# Designing a minibinder for a type I restriction enzyme R protein domain

Target sequence: MIKLNFPDFKFNIKNKDNKPHIFDILRKKLILLTPEEWVRQHVINFLISSNIPKNHIAVEKKIIINKMTKRFDLVVHNRNGNILLLVECKAPNVKIDQKVFDQTSIYNQHLKSKYLMITNGLNHFYFKVDDKAKTYNFVKNFPLK

Starting binder, 64 residues: MEEERDMLIWQINSSKNFIEFLMEEMEEVDDGIGSVGLSKEELREMIEEAEKTLKRAEKKLKEL

The two are predicted to dock like this:
Amino acid sequence: MIKLNFPDFKFNIKNKDNKPHIFDILRKKLILLTPEEWVRQHVINFLISSNIPKNHIAVEKKIIINKMTKRFDLVVHNRNGNILLLVECKAPNVKIDQKVFDQTSIYNQHLKSKYLMITNGLNHFYFKVDDKAKTYNFVKNFPLK
Amino acid sequence: MEEERDMLIWQINSSKNFIEFLMEEMEEVDDGIGSVGLSKEELREMIEEAEKTLKRAEKKLKEL
């Protein structure tokens, strides 16, 4: 697997049915190791290493928006159960462009997340939602501590 | 109509902020401190795309 722009984490990788699988510590099962899953697993470990409780992180969460079901790669909640951070993961060879931000902003107008993160594992974009100014403010560093 | 106007306002404001962010990142790459991990050429391409998106959104808002 390609080296990502994250700290080195230790993963439990096993072959199953002649294909690599990675253990997901949140879903507690082996998952087929695809390039996008490699990115998602790095984000999960990064969030945990940033002192986010495991039970505040939902993986591939389905949310109903305008009577349609949308799936988000990772959702981080605060202790009140509100959405604090939405994460979109892409495979490393996928270029992150304006369309990804625009799509995420449309969904977030209904979800009211405080922060957003979009990553392909090599390039990370973080932004803070400013409802008063009706805008997204891009920040250089991960906004949660 | 008001929903589309609101979405265009969000897109315009955010595109302006994104362009400003990318320009700051380009200066940091020149100084050897790039936080996003993109090359100068990749940042230019993103700025050009964001500028097109901004102009398109502004035109649509005028037509409303």

The target is a type I restriction enzyme R protein N-terminal domain-containing protein from Flavobacteriales. Its site combines a helix bearing Gln98, Phe101 and Asp102 with strands bearing Phe125, Tyr136 and Phe138, bordered by Asn123, Lys134 and Lys140. The binder meets it mainly with its first helix, supported by a loop and a second helix.

All structures and outcomes here are computed predictions, and real binding may differ. Substitutions always refer to the binder, and each round is compared with the running best.

## Round 1: position 18

What happens on changing phenylalanine 18 to asparagine in the first helix?

The design ranks far lower. Phe18 nestles among the target's Gln98, Phe101, Phe125 and Phe138. Asparagine hydrogen-bonds to Gln98 and still meets Phe138, but loses the other rings. A small polar group probably covers this oily patch poorly. The starting design stays.

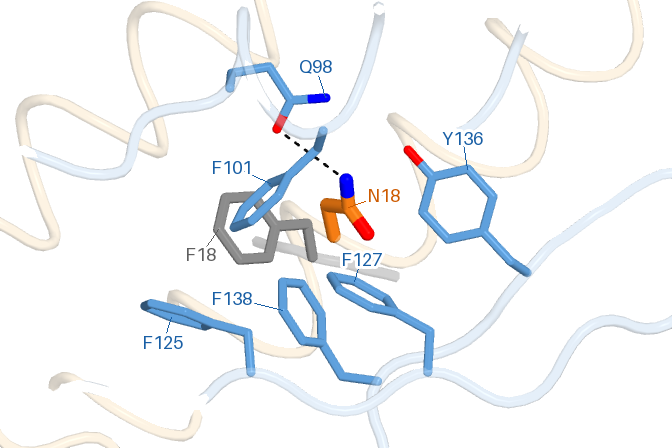
Phenylalanine 18 (gray, old) to asparagine (orange, new), with target residues including Gln98, Phe101, Phe125 and Phe138 in blue. The close-ups each come from a single predicted structure, whose polar contacts are dashed; the description keeps to bonds found in a majority of the models.

## Round 2: position 18

How does phenylalanine 18 to leucine fare?

This substitution is predicted to be helpful and enters the running best. Leucine touches the target's Phe101 and Phe138, giving up Gln98 and Phe125 in this model. Lost contacts do not explain a gain, but leucine may fit between the rings more comfortably while keeping the patch nonpolar.

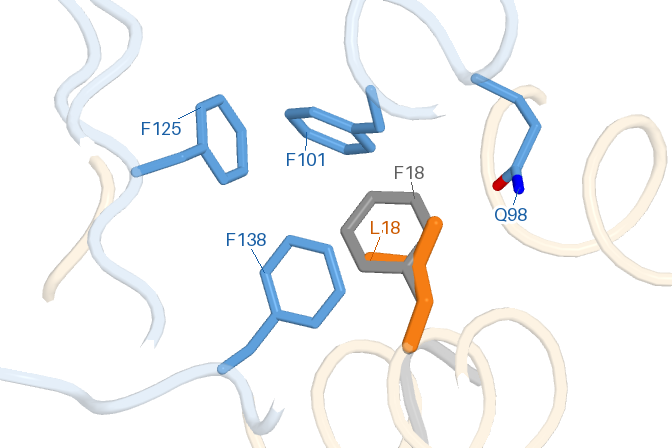
Phenylalanine 18 to leucine, with the target's Gln98, Phe101, Phe125 and Phe138.

## Round 3: position 21

What follows from phenylalanine 21 to aspartate, one helical turn along?

It is expected to hurt badly and is dropped. Phe21 lies against the target's Phe125 and Phe138; with aspartate, the binder cannot be placed reliably. Pressing a charge against aromatic rings is the likely cost.

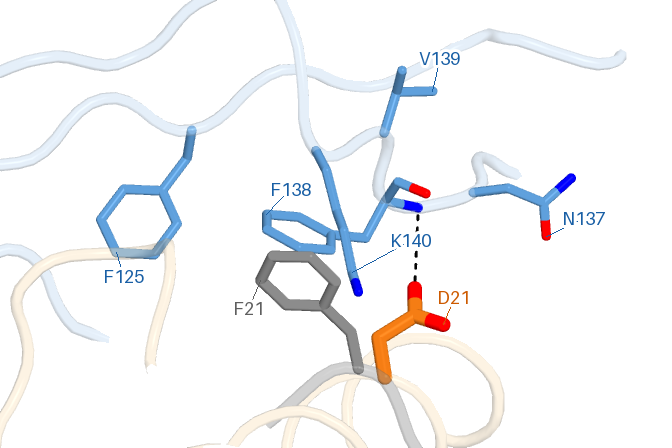
Phenylalanine 21 to aspartate, with the target's Phe125, Phe138 and Lys140.

## Round 4: position 18

What is the effect of leucine 18 to valine?

Affinity is expected to fall sharply, so leucine stays. Valine keeps the target's Phe138 but, like asparagine, misses Phe101. Being nonpolar is apparently insufficient without reach, and valine's early branching also suits helices less well.

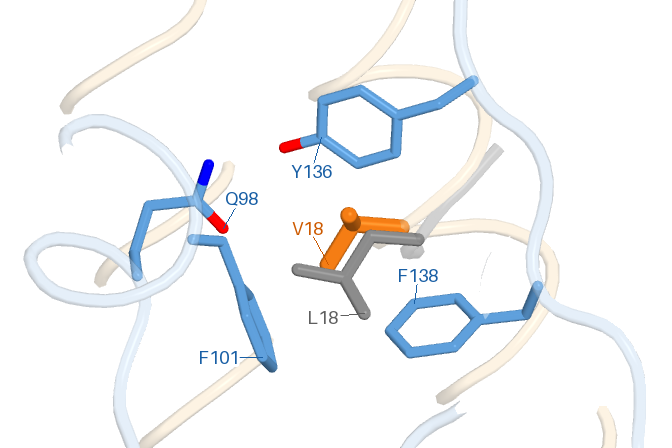
Leucine 18 to valine, with the target's Phe101 and Phe138.

## Round 5: positions 31 and 38

How do aspartate 31 to lysine and leucine 38 to methionine work together?

The pair ranks higher and is carried forward. Position 31, in the first helix, has no lasting target contact either way. In the loop, Leu38 touches the target's Asn123, while the longer methionine also reaches Phe125. Binder Val36 trades its backbone hydrogen bond to Asn123 for one with His124, and binder Ser35 gains one to the backbone of Lys140. The loop may sit better, though neither substitution can be credited alone.

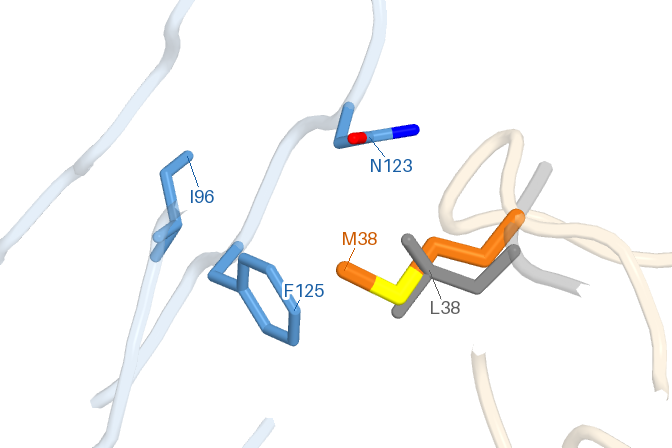
Leucine 38 to methionine, with the target's Ile96, Asn123 and Phe125.

## Round 6: position 21

Where does phenylalanine 21 to isoleucine rank?

It ranks lower, and phenylalanine remains. Isoleucine touches the target's Phe138 and Lys140 but leaves Phe125, while binder Ser14 and Asn17 lose hydrogen bonds to Thr135. Staying nonpolar probably makes it less damaging than aspartate, yet it seems too small to span both rings.

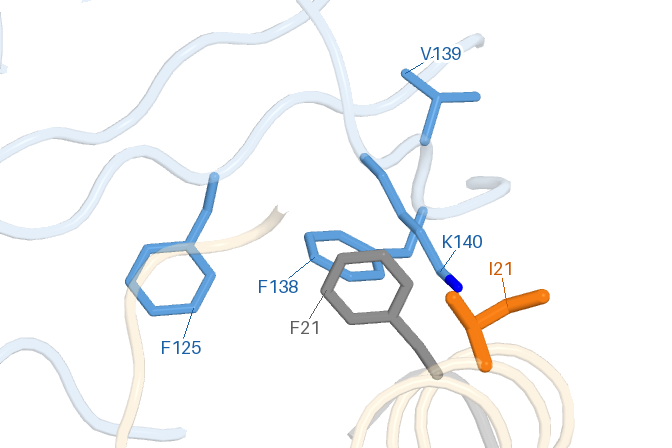
Phenylalanine 21 to isoleucine, with the target's Phe125, Phe138 and Lys140.

## Round 7: positions 11 and 36

What comes of glutamine 11 to lysine with valine 36 to threonine?

Together they are expected to enhance affinity, giving a new running best. On the first helix, Gln11 only grazes the target's Gln98 and Asp102, whereas lysine forms a salt bridge with Asp102. In the loop, threonine resembles valine in shape and keeps its backbone bond to the target's His124 and contact with Phe125. The charge pair is a plausible cause, but is not tested separately.

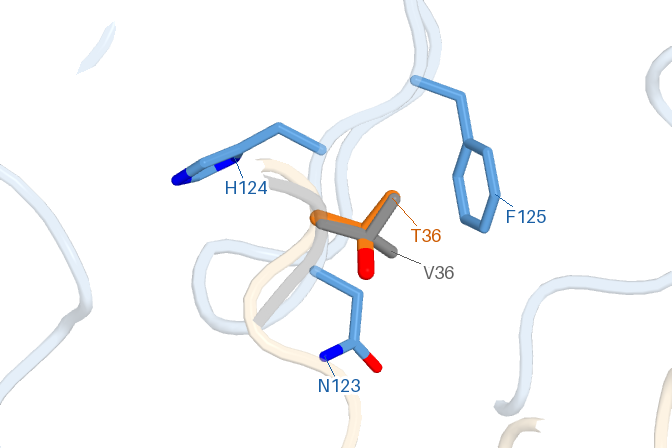
Valine 36 to threonine, with the target's Asn123, His124 and Phe125.

## Round 8: positions 13 and 38

What if asparagine 13 to tryptophan accompanies methionine 38 to histidine?

The combination is predicted to be very harmful and is discarded. Asn13 hydrogen-bonds to the target backbone at Ala133 and Lys134; tryptophan instead leans on Thr135 and Tyr136. Binder Asp6 and Ile9 also lose hold of Lys134. Histidine keeps methionine's neighbors, Asn123 and Phe125, and adds a hydrogen bond to Asn123. A displaced first helix or a poor ring fit in the loop could be responsible.

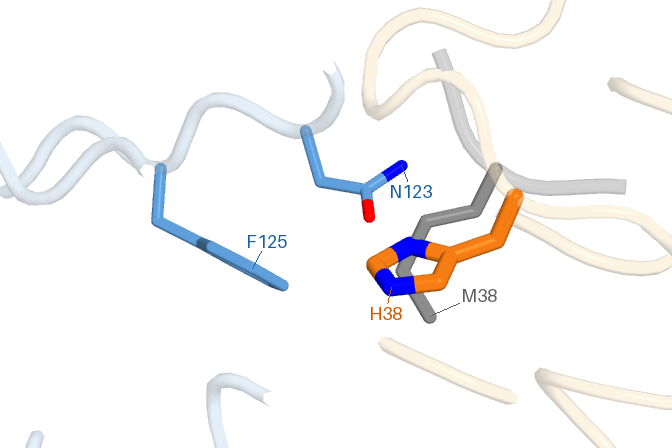
Methionine 38 to histidine, with the target's Asn123 and Phe125.

## Round 9: position 46

What does methionine 46 to leucine do in the second helix?

It is expected to hurt, so methionine is kept. Both residues touch the target's Asp97, Phe101 and Phe125. However, binder Lys11, Ser14 and Ser15 lose polar links to Asp102, Thr135 and Gln98, respectively. The branched side chain may nudge the first helix out of position.

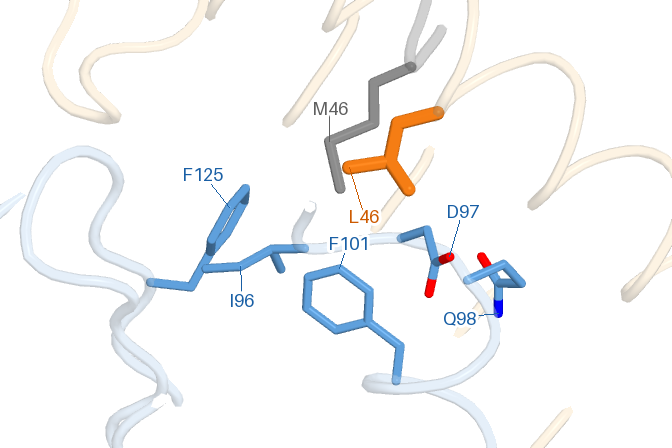
Methionine 46 to leucine, with the target's Asp97, Phe101 and Phe125.

## Round 10: position 15

How does the design respond to serine 15 to histidine?

It ranks much lower, and serine stays. Both hydrogen-bond to the target's Gln98, and histidine also rests against it, while binder Leu18 loses the contact it has with Gln98 in the running best. The contacts hardly explain so large a drop; crowding is one possibility.

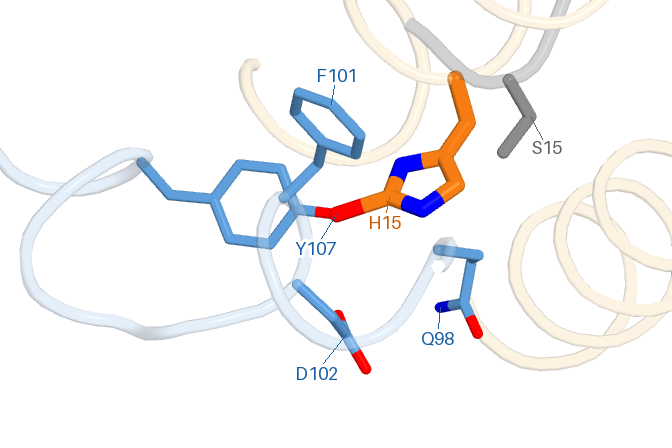
Serine 15 to histidine, with the target's Gln98, Phe101 and Asp102.

## Round 11: position 34

What results from glycine 34 to tyrosine in the loop?

The substitution is predicted to be harmful and is set aside. Glycine just brushes the target's Lys140, and tyrosine finds no consistent partner. Neighboring binder Ser35 loses its hydrogen bond to the Lys140 backbone, suggesting that the loop relies on glycine's freedom to bend.

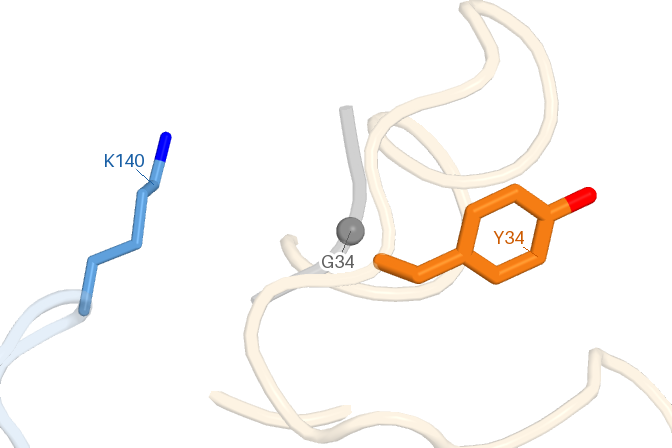
Glycine 34 to tyrosine, with the target's Lys140.

## Round 12: position 28

How does glutamate 28 to tryptophan compare, late in the first helix?

It is predicted to be harmless but no clear help, leaving the running best unchanged. Glutamate touches the target's Lys140 and forms a salt bridge with it; tryptophan keeps only the touch. Either the bridge contributes little or a ring lying along the lysine compensates.

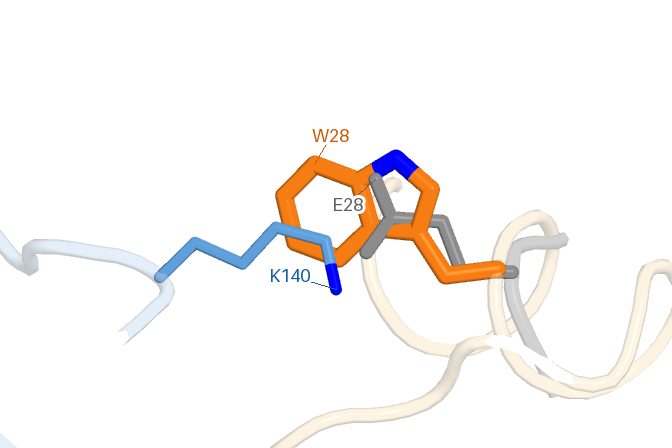
Glutamate 28 to tryptophan, with the target's Lys140.

## Round 13: position 18

What happens with leucine 18 to glutamate?

It is expected to reduce affinity and is not kept. Glutamate preserves contact with the target's Phe101 and Phe138 and hydrogen-bonds to Gln98, but binder Lys11 loses its salt bridge and Ser14 its bonds to Thr135. Reaching Phe101 may explain why the drop is milder than with asparagine or valine, while the charge probably suits the rings poorly.

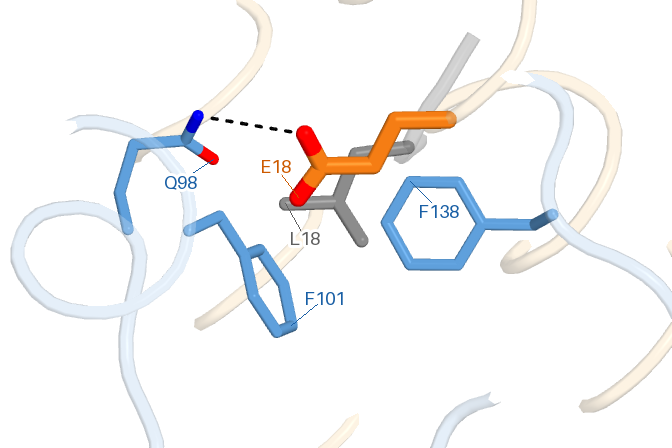
Leucine 18 to glutamate, with the target's Gln98, Phe101 and Phe138.

## Round 14: positions 21 and 28

What is the joint effect of phenylalanine 21 to tryptophan and glutamate 28 to asparagine?

The pair ranks lower and is left behind. Tryptophan still meets the target's Phe125 and Phe138, while asparagine loses the salt bridge and nearly all contact with Lys140. Binder Ser14 also loses its bond to the Tyr136 backbone. Either added bulk or the shorter side chain at 28 could be the cause.

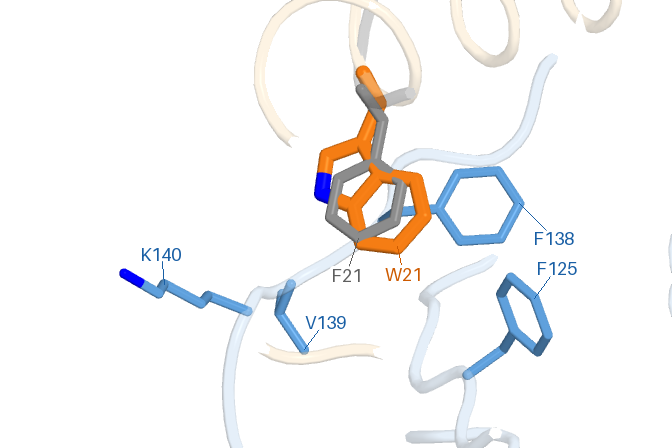
Phenylalanine 21 to tryptophan, with the target's Phe125, Phe138 and Lys140.

## Round 15: position 38

How does methionine 38 to phenylalanine turn out?

It is expected to hurt greatly, so methionine remains. The ring retains the target's Asn123 and Phe125, but binder Thr36 switches its backbone bond from His124 to Asn123, and Ser35 releases the Lys140 backbone. This reverses changes seen in round 5, suggesting that a rigid ring unseats the loop.

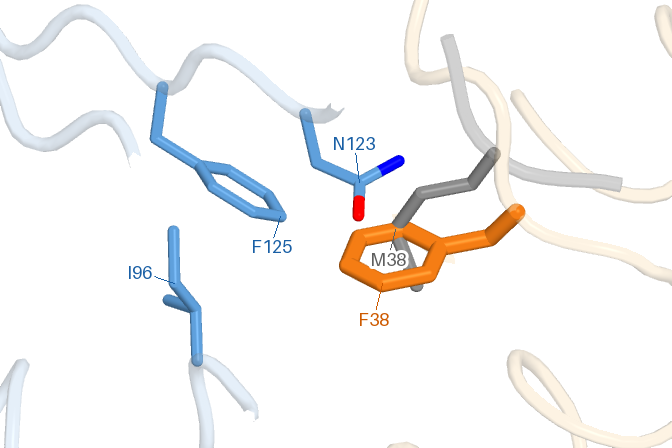
Methionine 38 to phenylalanine, with the target's Ile96, Asn123 and Phe125.

## Round 16: positions 6 and 10

What do aspartate 6 to glutamine and tryptophan 10 to tyrosine do early in the first helix?

The design ranks about level, and the running best stands. Glutamine replaces a salt bridge to the target's Lys134 with a hydrogen bond. Tyrosine keeps tryptophan's contacts with Val129, Lys134 and Thr135, exchanging Asp131 for Ser105 and Tyr136. Binder Ile9 slips off Lys134. These losses and gains may offset each other.

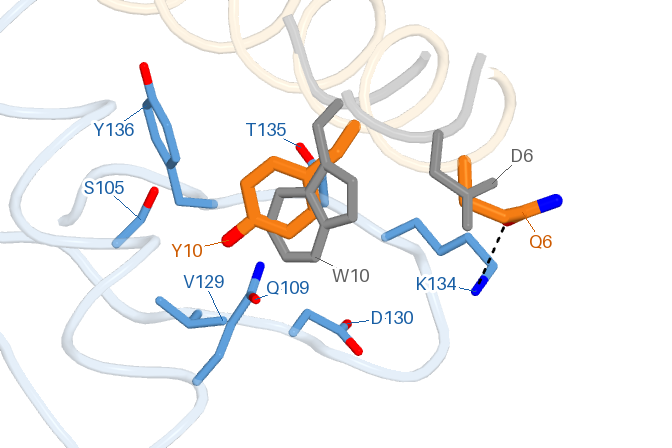
Tryptophan 10 to tyrosine and aspartate 6 to glutamine, with the target's Val129, Lys134, Thr135 and Tyr136.

## What this target favors

The best design comes from round 7 and carries Lys11, Leu18, Lys31, Thr36 and Met38. It ranks far higher than the start, with a confidently predicted interface.

Final sequence: MEEERDMLIWKINSSKNLIEFLMEEMEEVDKGIGSTGMSKEELREMIEEAEKTLKRAEKKLKEL

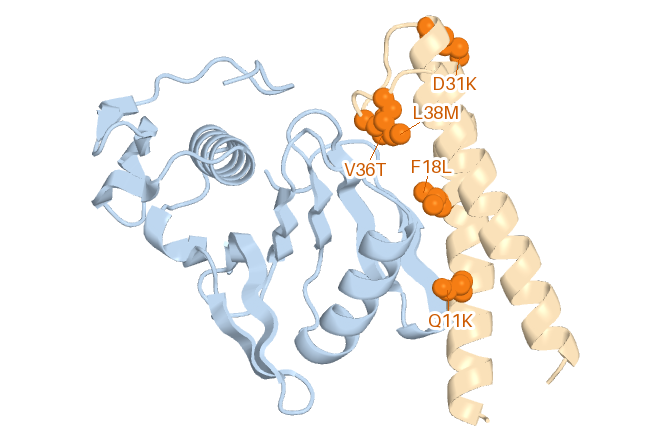
The final complex, with the target pale blue, the binder pale orange and side chains that differ from the start as orange spheres.

The predictions favor well-fitted nonpolar side chains over the target's Phe101, Phe125 and Phe138: leucine at binder position 18, phenylalanine at 21 and methionine at 38 and 46. Around these, the preferred design uses Ser14, Asn13 and Asn17 to hydrogen-bond along the target's Ala133 to Asn137, a small Ser15 facing Gln98, and Lys11 opposite Asp102. Glycine at 34 appears to help the loop hold its backbone bonds.

There seems to be more latitude at binder position 28, and at 6 and 10 when changed conservatively together. The predictions argue against charged or smaller side chains at 18 and 21, branching at 46, and rings at 15, 34 or 38, even when these keep the old contacts or add new ones.